# Side-chain swaps in a minibinder for a peptidoglycan binding-like protein

The target is a peptidoglycan binding-like domain-containing protein from Streptomycetaceae: MRLDRIGKRAAVLMVTGLLGAGVCAGPAQASPSAGYIGDGYGNNSHGVWCVQHLVNDVAAGHGKGRPLAEDGVWGPNTKSWVRWYQGIDGRTQDGIVGRDTGGDLLLDGDQYYGGWNYCYTYVPSHF

The starting binder has 71 residues: QEERLQNERYRIMGEAIRQFRKENSGLIPKPGEEPPPPGSKDYEKMREKMAEPMREMMEKLEKKLEELEQQ

The target site is rich in aromatics: W49, Y118 and Y120 lie in helices, while Y112, Y113, W116 and F127 lie in loops, as does the polar N117. The binder meets it with two helices and their connecting loop. Every structure and binding outcome here is computed rather than measured.

Each mutant is built on and compared with the reference, the best design so far. Swapped residues belong to the binder, and the partners they touch belong to the target.

## M13->H, L27->Q, P35->V

M13 in helix 1 rests against target L107 and F127. In the loop, L27's backbone hydrogen-bonds to N117, and P35 meets W49, Y113 and Y118. Suppose these swaps are present: is the binder predicted to be poorer?

Result: Yes, poorer. No reliable pose emerges, so contacts cannot explain why.

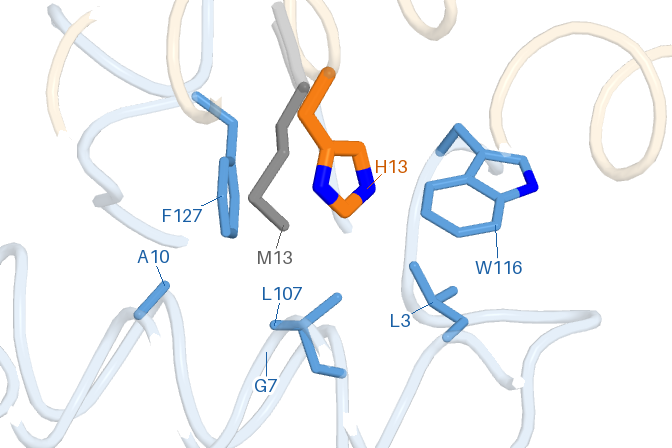
M13->H near target L107, W116 and F127, with the old side chain gray, the new one orange and target residues blue. Here and below, any dashes link polar atoms that lie close in one sampled model; the text goes by what most predictions agree on, which may be fewer bonds.

## R9->A, R18->N, I28->K

In helix 1, R9 touches target A10, and R18 hydrogen-bonds to Y120 and F127's backbone. Loop residue I28 meets N117. Would you expect to regret ordering this mutant?

Result: Probably; predicted binding gets worse. The pose moves and all three positions lose most or all contact. Asparagine may be too short to replace arginine's bonds.

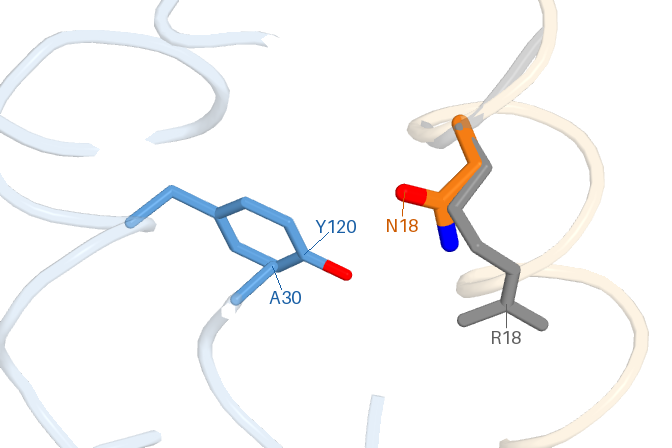
R18->N near target A30 and Y120, with the old binder laid onto the new pose.

## F20->N, E33->V, Y43->M

F20 in helix 1 meets target W116, and loop residue E33 grazes Y118. Y43 in helix 2 hydrogen-bonds to D110 and touches Y113. Is this mutant predicted to strengthen or weaken binding?

Result: Neither; it stays about the same, and the reference stands. Binder N20 and M43 still reach W116 and Y113 respectively, and the lost D110 bond appears dispensable.

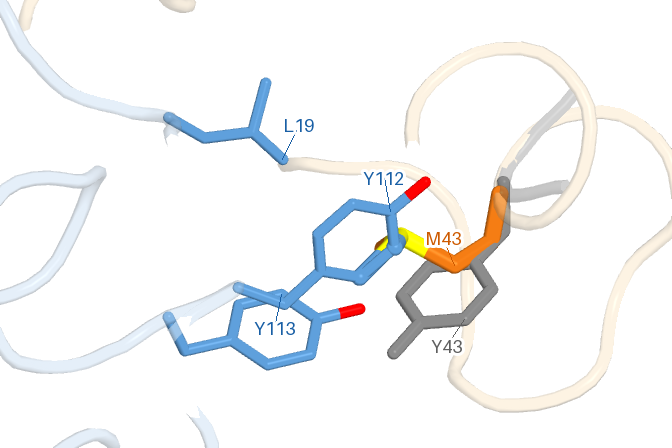
Y43->M near target L19, Y112 and Y113.

## R21->M, G32->A, P36->A

R21 in helix 1 lies against target Y120 and hydrogen-bonds to T121 and the backbone of W116 and N117. In the loop, G32 brushes Y122 and P36 meets Y113. Is this a predicted gain of affinity?

Result: No, modelled affinity falls. The pose is uncertain, but methionine's inability to donate those hydrogen bonds may contribute.

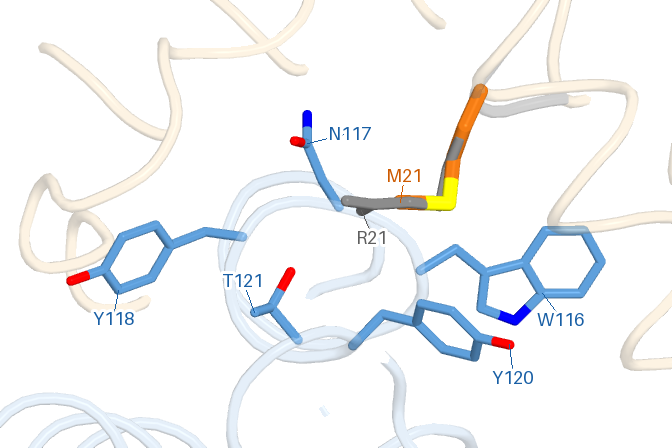
R21->M laid onto the earlier pose, near target W116, N117 and T121.

## R21->F, M58->L

R21 bonds to target W116, N117 and T121, while M58 in helix 2 touches L3 and W116. With these swaps, should you expect a poorer binder?

Result: Yes, a far poorer one is predicted, with no dependable pose. Again, losing a hydrogen-bond donor at binder position 21 is a plausible cause.

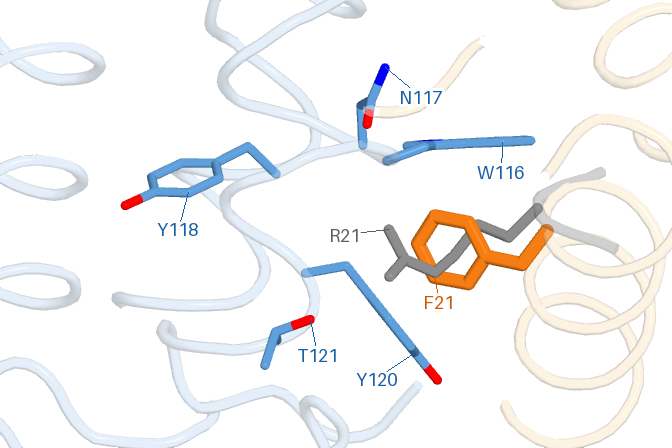
R21->F laid onto the earlier pose, near target W116, N117 and Y120.

## E3->I, G14->W, E34->T

In helix 1, E3 has no stable partner and G14 grazes target F127. Loop residue E34 brushes H46. Do the predictions make this an order to regret?

Result: Probably; computed binding is far worse. No pose is trustworthy, though tryptophan may not fit where glycine sits.

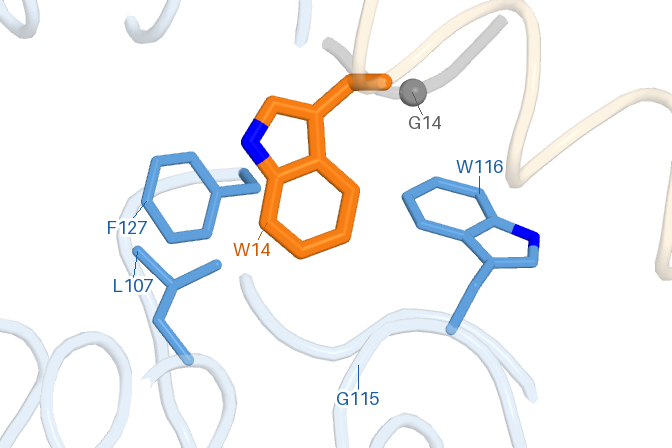
G14->W near target L107, W116 and F127.

## I28->G, E33->H, M58->Q

In the loop, I28 meets target N117 and E33 skims Y118. M58 in helix 2 touches L3 and W116. Does predicted binding strengthen or weaken?

Result: Neither, so the reference stays. Binder G28 makes only glancing contact, H33 has no lasting partner, and Q58 keeps only L3. The lost packing seems nonessential.

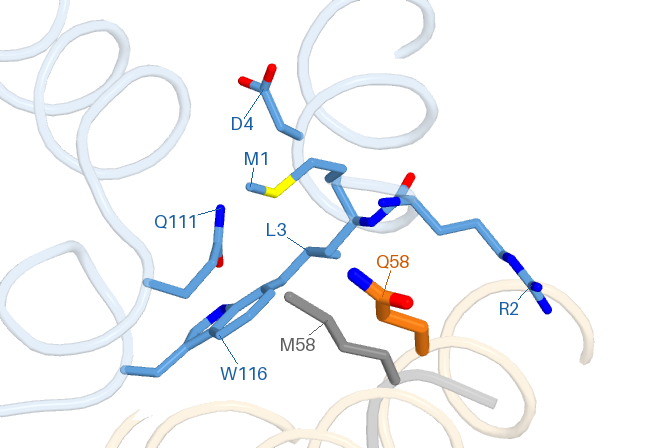
M58->Q near target L3, Q111 and W116.

## N7->R, P29->T

N7 in helix 1 has no stable partner, and loop residue P29 rests against target Y113 and Y118. Do these swaps raise modelled affinity?

Result: Yes, greatly, and both enter the reference. In a shifted pose, binder T29 keeps Y118 and gains a backbone hydrogen bond to N117, while R7 remains unengaged. Replacing proline frees a backbone NH, which may explain the gain, although neither swap is tested alone.

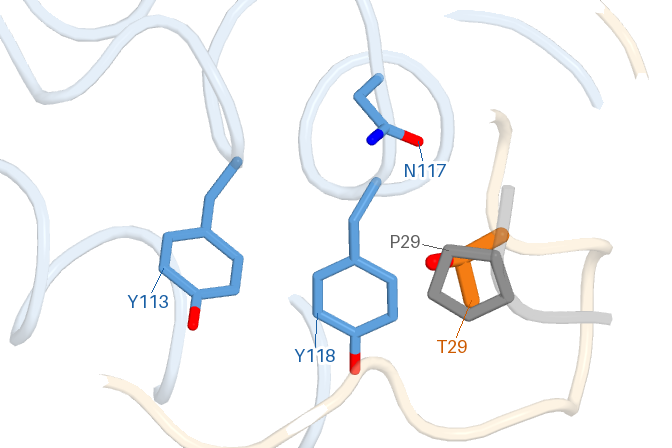
P29->T near target Y113, N117 and Y118.

## I17->Y, I28->N, E33->V

I17 in helix 1 nestles among target W116, Y120 and F127. In the loop, I28 meets N117 and E33 grazes Y118. Suppose all three change: is a poorer binder predicted?

Result: Yes, much poorer. Binder Y17 adds contact with G115, but the pose moves and the loop loses some packing. Tyrosine may be too bulky for this aromatic cluster.

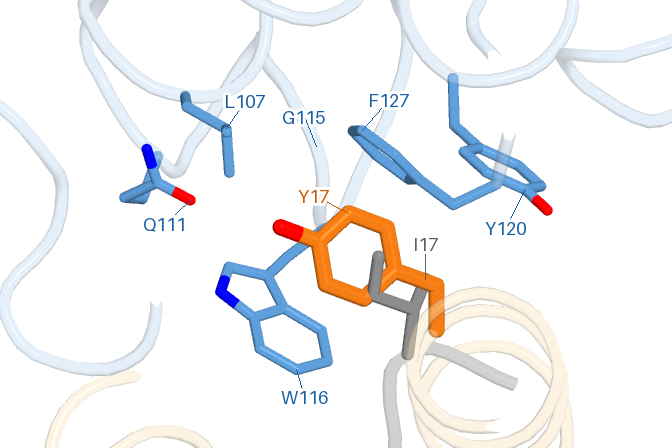
I17->Y near target G115, W116, Y120 and F127.

## I28->Y, P38->I

In the loop, I28 touches target N117, and P38 sits against W49, H53 and Y113. Would you expect to regret this order?

Result: Probably; predicted binding drops sharply. Binder Y28 keeps N117, but I38 retains only H53 and binder T29 loses its backbone bond. Proline's rigid ring may suit this aromatic patch better.

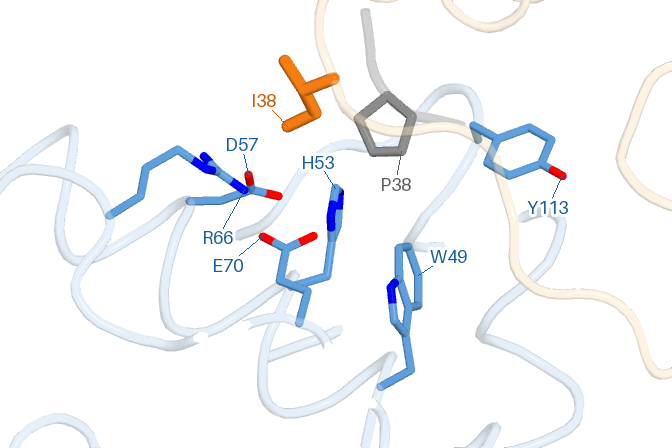
P38->I near target W49, H53 and Y113.

## Q6->Y, P38->M, M54->F

Q6 in helix 1 hydrogen-bonds to target L13's backbone, loop residue P38 meets W49, H53 and Y113, and M54 in helix 2 touches W116. Is binding predicted to strengthen or weaken?

Result: To weaken greatly. Binder Y6 and F54 gain neighbours, but M38 keeps only H53, and binder positions 6, 18 and 43 lose hydrogen bonds. The added packing apparently fails to compensate.

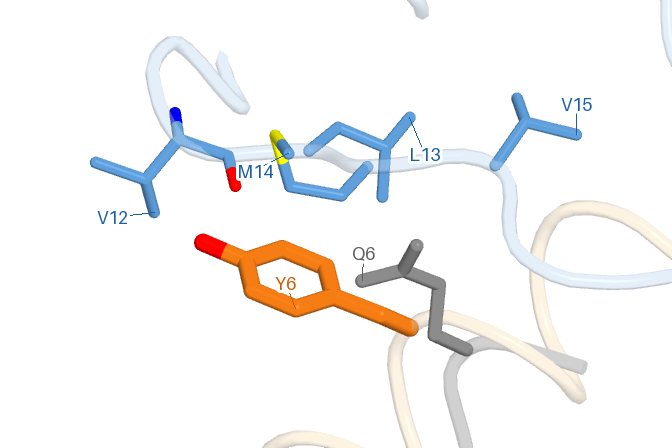
Q6->Y near target L13 and M14.

## R21->Q, P36->I, M54->L

R21 in helix 1 touches target W116 and Y120 and bonds to N117's backbone. Loop residue P36 meets Y112 and bonds through its backbone to Y113. M54 in helix 2 touches W116. Is this a computed gain of affinity?

Result: Yes, predicted affinity improves, and all three join the reference. Binder Q21 hydrogen-bonds to the backbone of W116 and N117, I36 keeps the Y113 bond, and L54 adds Q111. Glutamine may work because, unlike methionine or phenylalanine, it remains a donor, but no swap is isolated.

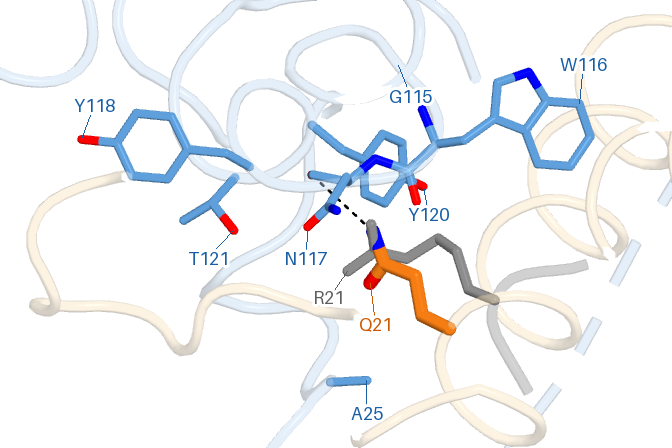
R21->Q near target W116, N117 and Y120.

## E2->K, L27->F

E2 in helix 1 has no lasting partner, and loop residue L27 bonds through its backbone to target N117. With both swapped, is the binder expected to be poorer?

Result: Yes, poorer. The pose moves but binder F27 keeps the bond, so the contacts offer no clear explanation.

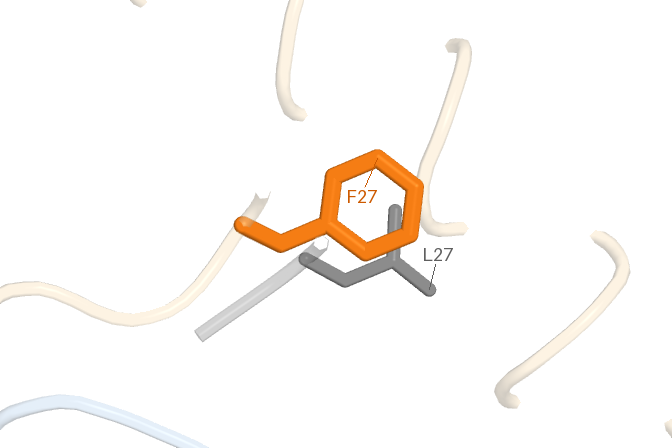
L27->F, with no target residue close enough to draw.

## E34->D, M46->N, M58->Q

Loop residue E34 brushes target H46. In helix 2, M46 meets Y112 and M58 meets W116. Going by prediction, would you regret ordering these?

Result: Not really; modelled binding is about unchanged, and the reference stands. Binder N46 gains a hydrogen bond to Y112 and Q58 adds L3, suggesting that both positions tolerate polar side chains.

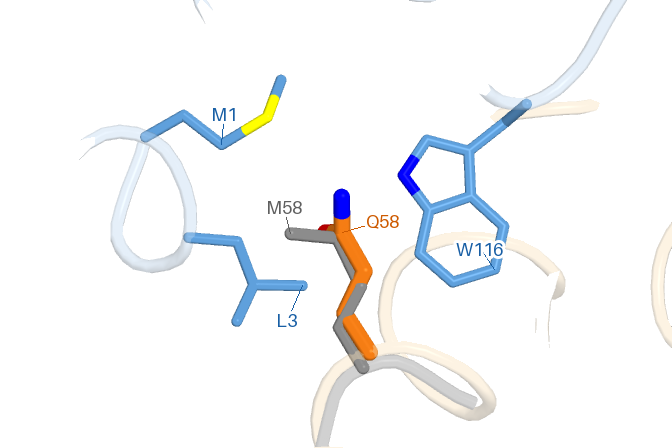
M58->Q near target M1, L3 and W116.

## E3->A, K30->P, E62->Q

E3 in helix 1, K30 in the loop and E62 in helix 2 all lack stable partners. Is stronger or weaker binding predicted?

Result: Neither, and the reference is kept. The replacements are equally unengaged, which probably explains the tolerance.

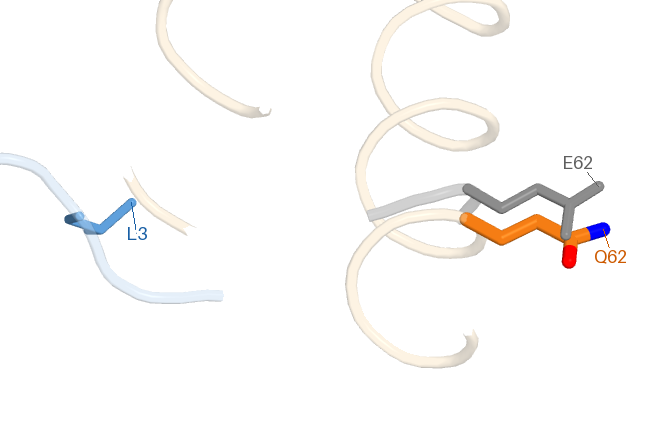
E62->Q near target L3.

## E2->L, Y10->V, M46->P

In helix 1, E2 is unengaged and Y10 lies against target H126 and F127. M46 in helix 2 meets Y112. Do these swaps bring a predicted affinity gain?

Result: No, computed affinity falls steeply. The same partners remain in an altered pose. Proline may distort helix 2, and valine offers less surface than tyrosine.

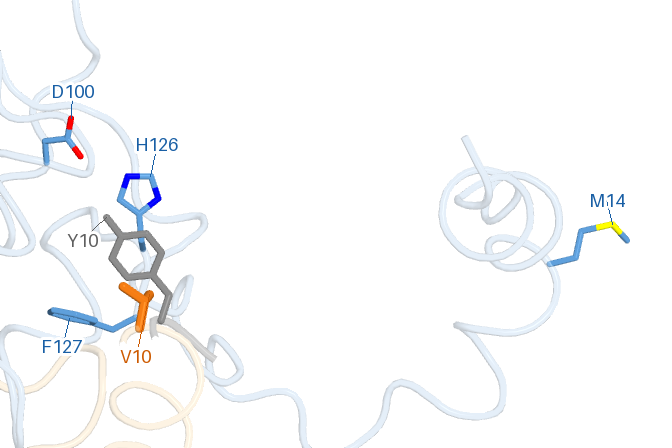
Y10->V near target H126 and F127.

## Q6->A, L54->F, E62->Y

Q6 in helix 1 and E62 in helix 2 lack stable partners, while L54 in helix 2 touches target Q111 and W116. Suppose these swaps are made: is a poorer binder predicted?

Result: Yes, far poorer. Binder F54 trades W116 for L107 and G115, and binder Y10, M13 and A16 lose packing. The larger ring may displace helix 1.

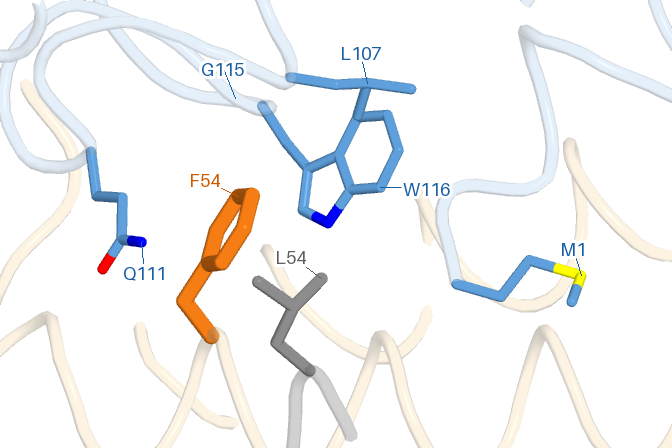
L54->F near target L107, Q111, G115 and W116.

## The final design and what the target wants

The best design carries N7->R, R21->Q, P29->T, P36->I and M54->L. It has a confidently modelled interface and is predicted to bind far better than the start.

Its sequence is: QEERLQRERYRIMGEAIRQFQKENSGLITKPGEEPIPPGSKDYEKMREKMAEPLREMMEKLEKKLEELEQQ

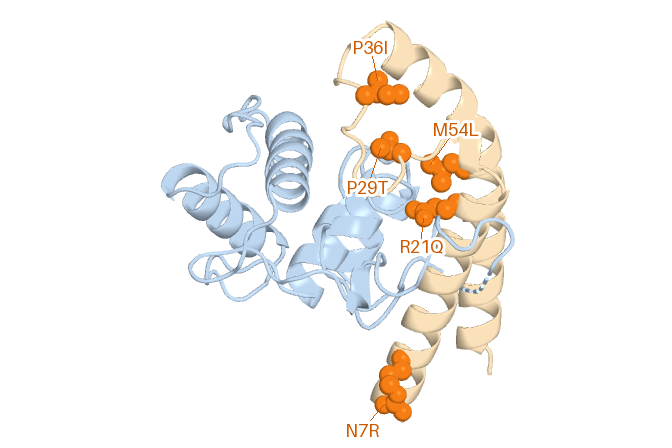
The final complex, with the target pale blue, the binder pale orange and side chains that differ from the start as orange spheres.

The predictions favor a hydrophobic face around target W116 and F127, built from binder Y10, M13, I17, L54, M57 and L61. They also favor polar anchors: binder R18 bonding to target Y120, a donor such as glutamine at binder position 21, and backbone bonds from binder L27 and T29 to target N117. Compact prolines at binder positions 35 and 38 cover target W49 and Y113.

Binder positions 20, 46 and 58 appear to accept polar amides. Because the swaps come in groups, individual lessons remain inferences, but the predictions favor avoiding large aromatics at binder positions 14, 17 and 54, nonpolar side chains at 21, replacement of P38, and proline within helix 2.